Design review of a minibinder against a DUF190 domain-containing protein

The surface that the binder covers on this DUF190 domain-containing protein from Pseudomonadota runs across several beta strands, over the neighboring loops and onto a short helical stretch. It mixes aromatic and aliphatic side chains with polar and charged ones.

Target sequence: MNGYQLTFFTQQDRKHHSLPLAEWLLQEARRLGIHGATLLTAAEGYGHSGRIHSAHFFELADQPVEVTMALSEGEANAIFQRLRDENINVFYVKTPIEYGMSHDR

The binder is a 79-residue miniprotein with three helices.

Starting sequence: SSEALLKKMTKEQLLGFIGWLTKRYANRLKKLVKTIKKSIKEGKGKLTEEEEREYIEEGELIISEYIEAVSATIKALNQ

Structure prediction before any mutation:
Amino acid sequence: MNGYQLTFFTQQDRKHHSLPLAEWLLQEARRLGIHGATLLTAAEGYGHSGRIHSAHFFELADQPVEVTMALSEGEANAIFQRLRDENINVFYVKTPIEYGMSHDR
Amino acid sequence: SSEALLKKMTKEQLLGFIGWLTKRYANRLKKLVKTIKKSIKEGKGKLTEEEEREYIEEGELIISEYIEAVSATIKALNQ
Repeated sequence: MNGYQLTFFTQQDRKHHSLPLAEWLLQEARRLGIHGATLLTAAEGYGHSGRIHSAHFFELADQPVEVTMALSEGEANAIFQRLRDENINVFYVKTPIEYGMSHDR
Repeated sequence: SSEALLKKMTKEQLLGFIGWLTKRYANRLKKLVKTIKKSIKEGKGKLTEEEEREYIEEGELIISEYIEAVSATIKALNQ
């Protein structure tokens, strides 16, 4: 299938209502039936490549996180509509991809 | 994974990402400053030798992570 890889860039302490924004995004992807949504923490992305923070900063809530998903254009439109409805401004990158299940090839 | 994403990004997206990275790491530095101020207040105007070393190391980490991320993004701009 042709679609998009959609990646949202935020931090662990950013909240929407009572949820971390990253968790809210994962829940919305699940509610919309979007498969392959993944949370990437600082240990799996930039800013945490094998470095150990001191005890003073070990639990700092501003560590970078990414939520990435593979989705159709319609699914992308649906999640962006949810962001508009909730008045959420978040940095994203959307890139075209081909995606699917390996059995379908 | 972030490196693979950079290769797929347009020049406009890469420039936007540099902007986001710059804001992100500026906020991390601001939080370090707040932590230092709290430690100085609690230490009656001084940091311990260990606190000094720790905060220097954290500042160096923040800057090195920023440089690494921006450098990777600039390299992707030239591809």

All structures and binding outcomes here are predictions, with no experimental measurements behind them. Each trial edits the best design so far, called the reference, and is ranked against it. The first reference is the starting design, which cannot be placed on the target with confidence.

Trial 1. If F17Y and R24F are introduced into the binder, predicted binding improves greatly. A defined complex appears, with both helix 2 positions at the interface. Tyr17 lies against target Phe9 and Phe91, and Phe24 rests on target Gln11, Asp62, Gln63 and Pro64. A flat ring plausibly suits that patch better than a flexible, charged arginine, though the share of each edit is unknown. Both are carried forward.

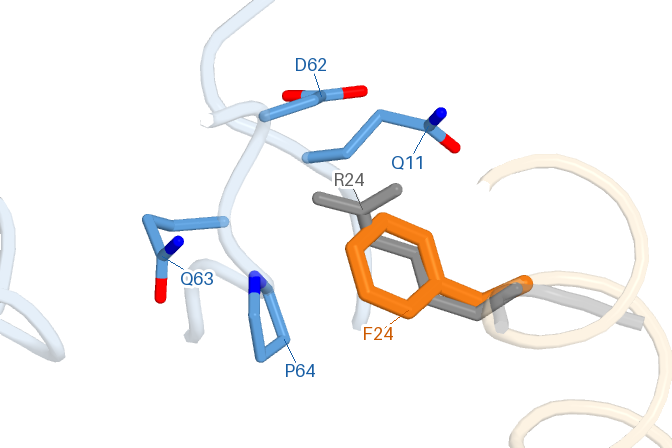
R24F beside target Gln11, Asp62, Gln63 and Pro64, with the old side chain gray, the new one orange and target residues blue. Throughout, dashed lines are the polar contacts of just the one model drawn; the description keeps to bonds found in a majority of the models.

Trial 2. With L5R and F24V, the binder is expected to bind less tightly. In helix 1, Arg5 trades the leucine's contact with target Thr7 for a salt bridge to target Glu66. Val24 keeps target Gln11 and Pro64 but no longer reaches Asp62 or Gln63. The binder shifts, and its Arg28 finds target Ala61 and Pro64. The new interactions apparently do not repay the lost packing, and the reference stands.

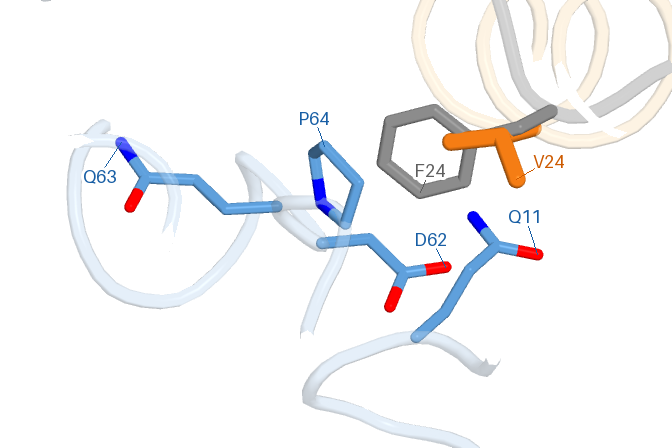
F24V with target Gln11, Asp62, Gln63 and Pro64.

Trial 3. R28N and E68K are predicted to be beneficial for binding, relative to the reference. Asn28 in helix 2 touches target Asp62 and hydrogen-bonds to its backbone, just as the arginine does. Position 68 in helix 3 has no lasting contact in either form, and binder Trp20 loses touch with target Pro64. These contacts do not explain the gain. Both edits enter the reference.

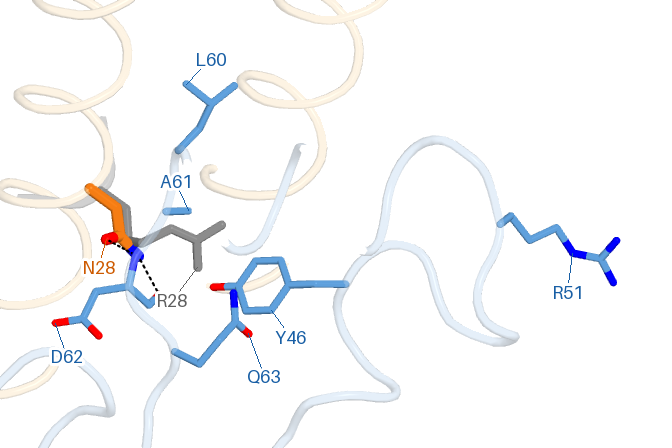
R28N among target Tyr46, Arg51, Leu60, Ala61, Asp62 and Gln63.

Trial 4. W20D with Y25V sharply weakens predicted affinity. In the reference, Trp20 of helix 2 covers target Phe9, Thr10 and Phe91, while binder Tyr25 only grazes target Tyr46 and Pro64. The variant has no reliable placement and is dropped. Putting a small, charged aspartate where an indole meets aromatic rings is the likelier cause, although the edits are not separated.

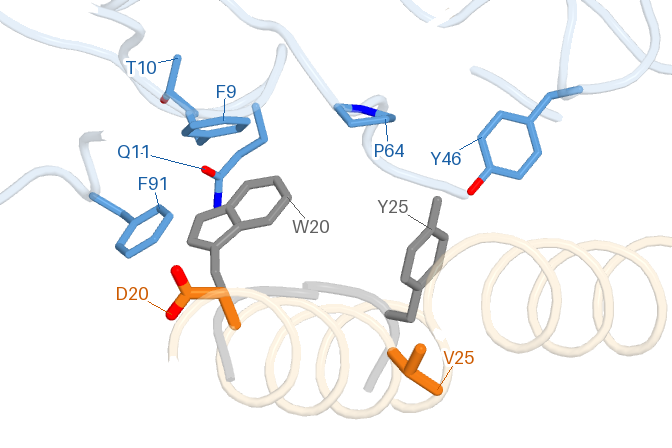
W20D and Y25V laid onto the reference pose, with target Phe9, Thr10, Tyr46, Pro64 and Phe91.

Trial 5. The pairing of L5H and Y55H disfavors binding in the model. His5 stays against target Thr7 and adds a hydrogen bond to target Glu66, but the backbone of binder Ser1 loses its own bond to that glutamate. In helix 3, His55 gives up the tyrosine's light contact with target His56 and Leu60, and the binder moves. The new bond may merely replace an old one. Neither edit is kept.

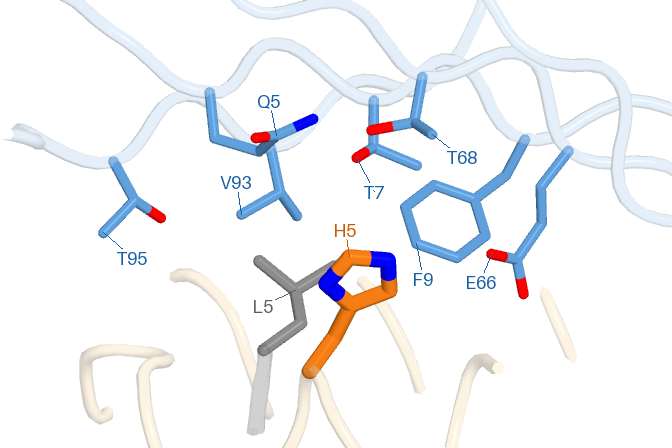
L5H near target Gln5, Thr7, Phe9, Glu66 and Val93.

Trial 6. If W20L and K31H are made, binding is predicted to be far poorer. Leu20 still meets target Phe9 and Phe91 but misses Thr10. Further along helix 2, His31 touches target Ala61 in place of the lysine's salt bridge to target Asp13. As the binder resettles, its Phe24 moves from target Asp62 and Gln63 toward Thr10, and its Gln13 loses a hydrogen bond to the backbone of target Lys94. The smaller side chain, the lost charge or both could be responsible. The reference is unchanged.

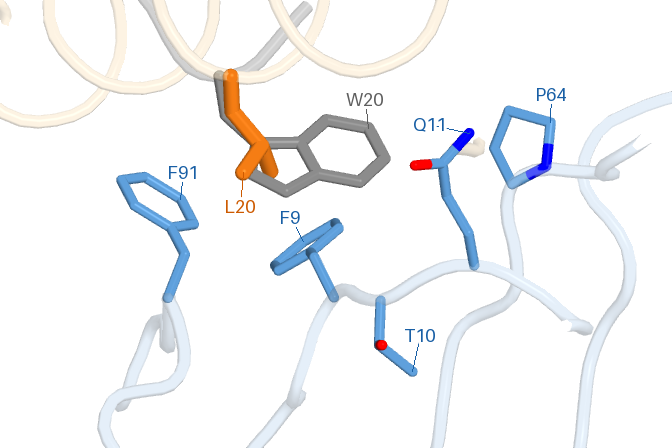
W20L with target Phe9, Thr10, Gln11, Pro64 and Phe91.

Trial 7. If G19P and L61K are introduced, modelled binding weakens. Position 19 makes no stable contact either way, but proline lacks the backbone hydrogen a helix needs and may distort helix 2. In helix 3, Lys61 loses the leucine's contacts with target Tyr46 and Phe57, and binder Thr35 also leaves target Leu60. This trial cannot divide the cost between the edits, and both are set aside.

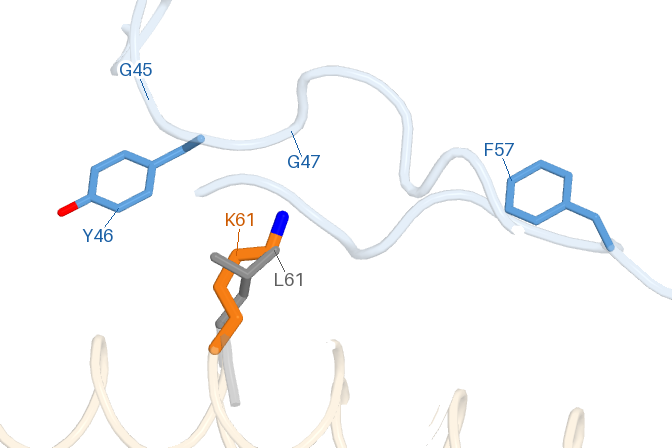
L61K beside target Gly45, Tyr46, Gly47 and Phe57.

Trial 8. With E52R and E58A, the binder is expected to bind more tightly. Both lie in helix 3. Position 52 stays clear of the target, and Ala58 touches target Phe57 as the glutamate does. The new contacts come elsewhere: binder Lys31 reaches target Leu60, binder Glu54 hydrogen-bonds to target His56, and binder Ile62 meets target Ala61. Removing a carboxylate beside a hydrophobic patch may help the helix settle, though the charge reversal at 52 could also contribute. Both edits are carried forward.

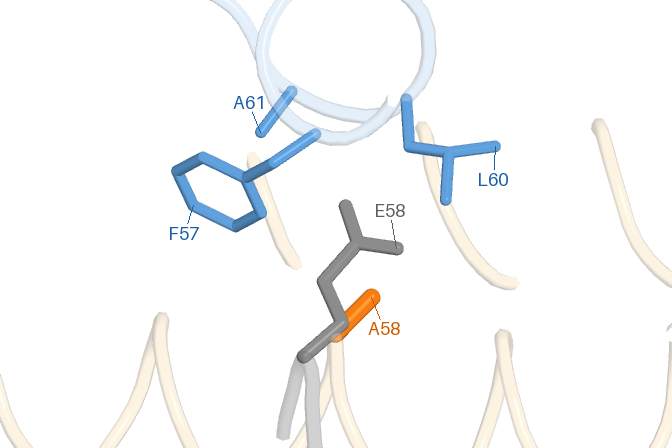
E58A with target Phe57, Leu60 and Ala61.

Trial 9. F24Q and N28H are predicted to be strongly detrimental to binding. Gln24 hydrogen-bonds to target Gln11 but abandons Asp62, Gln63 and Pro64. His28 keeps the bond to the backbone of target Asp62 without the asparagine's close fit against that residue and Ala61. Also gone are the bond from binder Trp20 to the backbone of target Phe9 and the salt bridge of binder Lys31. A polar contact seems a poor exchange for the ring's broad coverage. The reference stays.

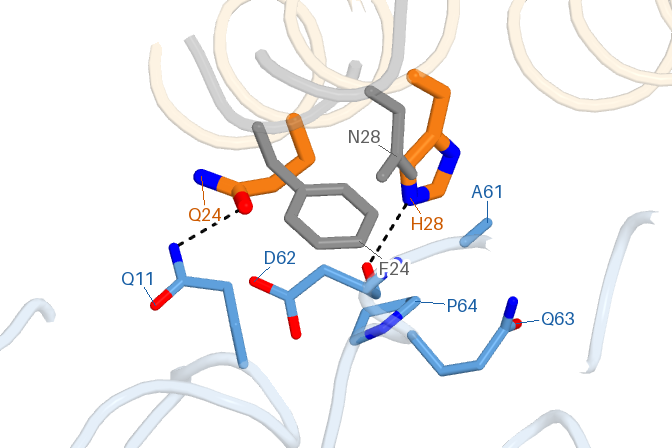
F24Q and N28H with target Gln11, Ala61, Asp62, Gln63 and Pro64.

Trial 10. L5W with K68W weakens computed affinity. Trp5 extends beyond target Thr7 to Phe9 and Val93. Trp68, unlike the lysine, lies against target His48 and Ser49 and hydrogen-bonds to the His48 backbone, while binder Glu60 gains a salt bridge to target Arg51. The added contacts do not account for the decline, and they show that a broader interface need not rank higher. Neither edit is retained.

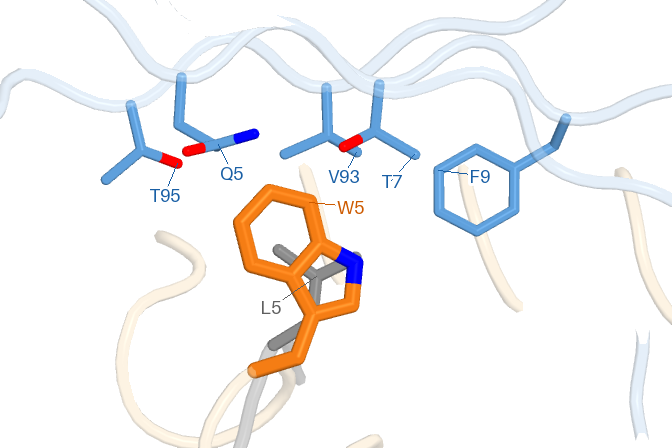
L5W among target Gln5, Thr7, Phe9, Val93 and Thr95.

Trial 11. A58F and L61I, within helix 3, have a roughly neutral influence on predicted binding. Phe58 spreads from target Phe57 to His56 and Leu60, and Ile61 adds target Tyr46 while keeping Phe57. Meanwhile binder Lys31 and Tyr55 lose target Leu60, and binder Glu54 no longer nestles against target His56. The larger ring appears to take over its neighbors' contacts with little net effect. The reference is kept.

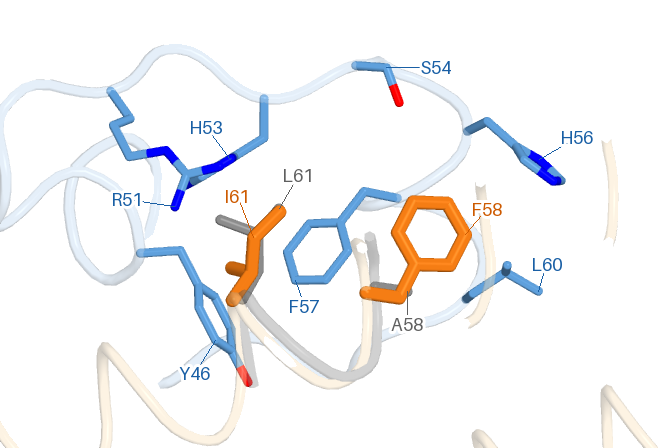
A58F and L61I with target Tyr46, His56, Phe57 and Leu60.

Trial 12. If F24I and T35S are made, binding is expected to be poorer. Ile24 holds target Gln11 and Pro64 and loses Asp62 and Gln63, as valine does. Ser35 in helix 2 sits against target Leu60, which the threonine only brushes, and binder Ile62 loses target Phe57. The repeated pattern suggests that position 24 needs the reach of a ring as well as hydrophobic character. The edits are dropped.

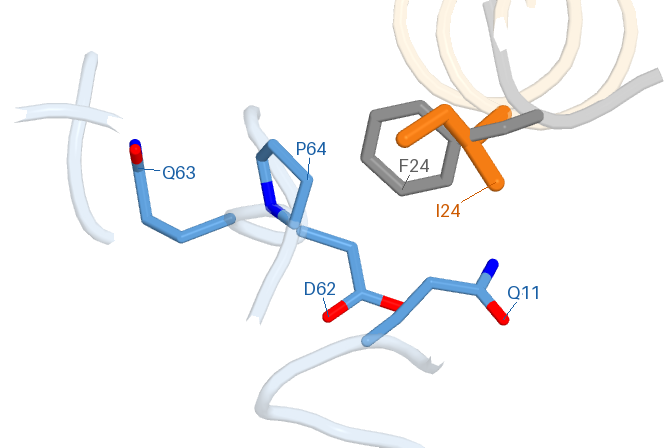
F24I with target Gln11, Asp62, Gln63 and Pro64.

Trial 13. If K8N and K68V are introduced, predicted binding stays about the same. In helix 1, Asn8 exchanges the lysine's hydrogen bond to target Gln5 for contact with target Thr95. Val68 newly touches target His48 and Ser49, and binder Glu65 hydrogen-bonds to their backbones. These peripheral changes may cancel or simply matter little, and the reference stands.

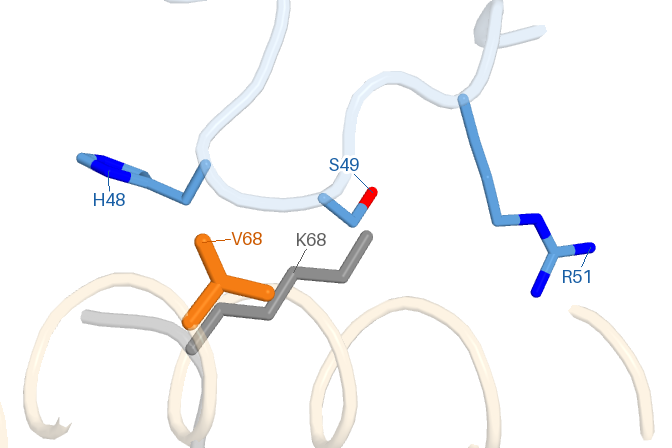
K68V near target His48, Ser49 and Arg51.

Trial 14. With V33A and E54K, the binder is expected to bind about as tightly. Position 33 in helix 2 is off the interface in both forms. Lys54 gives up the glutamate's hydrogen bond to target His56 and leans on target Leu60. Binder Ala58 also moves from target Phe57 to Leu60, which binder Lys31 leaves. The His56 bond therefore looks replaceable. Neither edit is adopted.

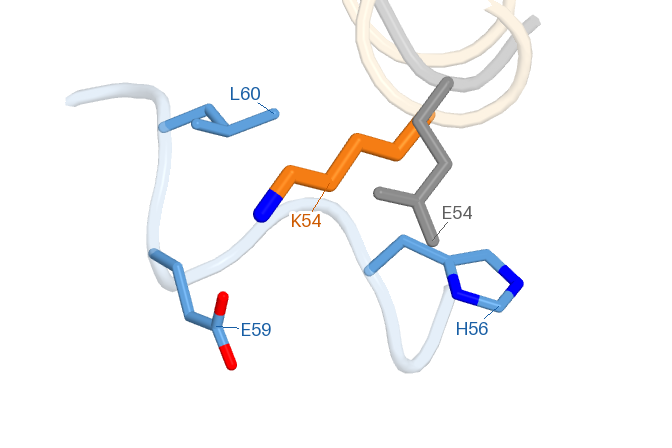
E54K with target His56, Glu59 and Leu60.

Trial 15. L61K and E65Q are predicted to be about neutral for binding. Here Lys61 keeps the leucine's contact with target Phe57, presumably through its aliphatic stem, and Gln65 skims the same ring, which the glutamate does not. Lysine is thus tolerable at 61 in this setting. That points toward the proline in trial 7, although the reference differs between the two trials. The edits are not carried forward.

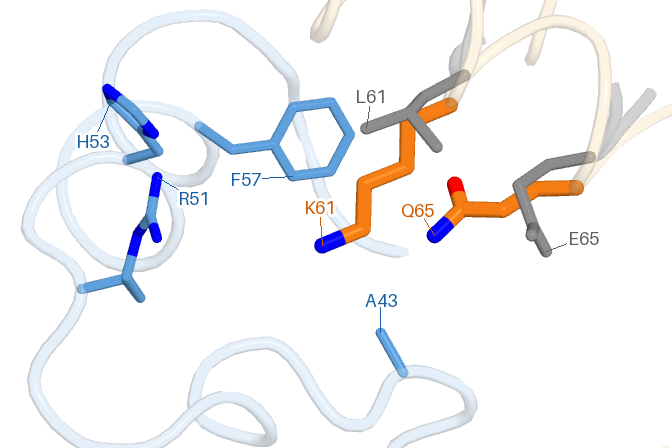
L61K and E65Q with target Ala43, Arg51, His53 and Phe57.

Trial 16. A26G with L61F leaves computed affinity essentially as it is. Position 26 in helix 2 has no persistent contact before or after, and Phe61 meets target Phe57 as the leucine does. Binder Glu57 gains contacts with target His53 and Phe57, while binder Lys31, Glu54 and Ile62 lose some packing, so the changes may balance. The reference remains.

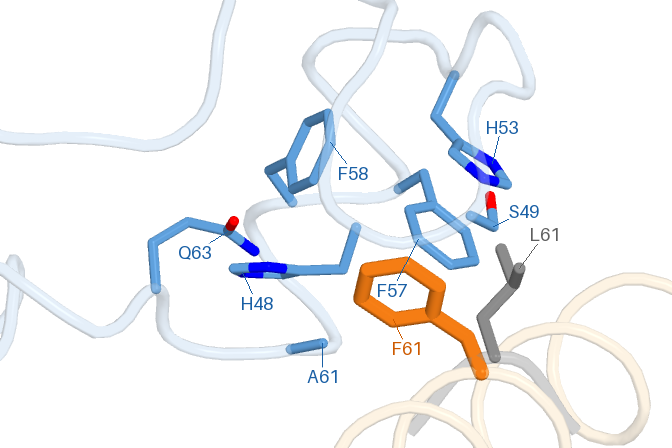
L61F among target His48, Ser49, His53, Phe57 and Phe58.

The best design overall comes from trial 8 and carries F17Y, R24F, R28N, E52R, E58A and E68K. It ranks far above the start, and its interface is predicted with confidence.

Final sequence: SSEALLKKMTKEQLLGYIGWLTKFYANNLKKLVKTIKKSIKEGKGKLTEEERREYIEAGELIISEYIKAVSATIKALNQ

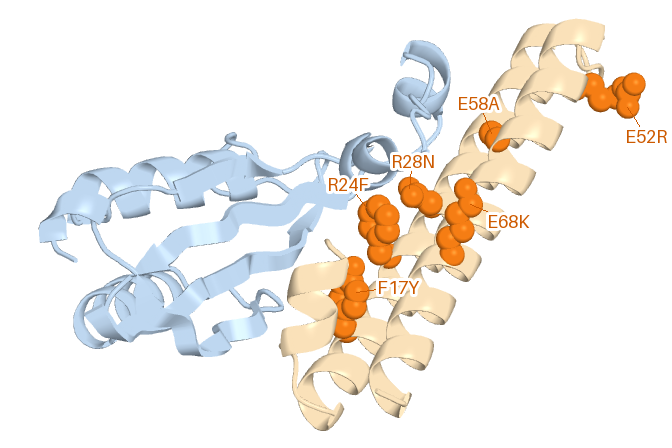
The whole final complex, with the target pale blue, the binder pale orange and side chains that differ from the start as orange spheres.

The predictions favor a binder whose helix 2 presents an aromatic face: Tyr17 and Trp20 over target Phe9 and Phe91, and Phe24 spanning target Gln11 and Asp62 through Pro64. Polar side chains flank this core, with Gln13 bonded to the backbone of target Lys94, Asn28 to the backbone of target Asp62, and Lys31 paired with target Asp13. Every variant that replaces Trp20 or Phe24 with a smaller or polar residue ranks lower, though each carries a second edit.

On helix 1, the predictions favor keeping Leu5 against target Thr7, since pairs of edits that put arginine, histidine or tryptophan there all fare worse. Helix 3 covers target His56, Phe57 and Leu60 and is more permissive. An uncharged side chain, small or large, appears to suit position 58, and position 61 accepts several side chains able to lie against target Phe57. The changes to avoid are shrinking the aromatic core, giving up the Lys31 salt bridge, placing proline in helix 2, and adding bulk at the rim merely to make more contacts.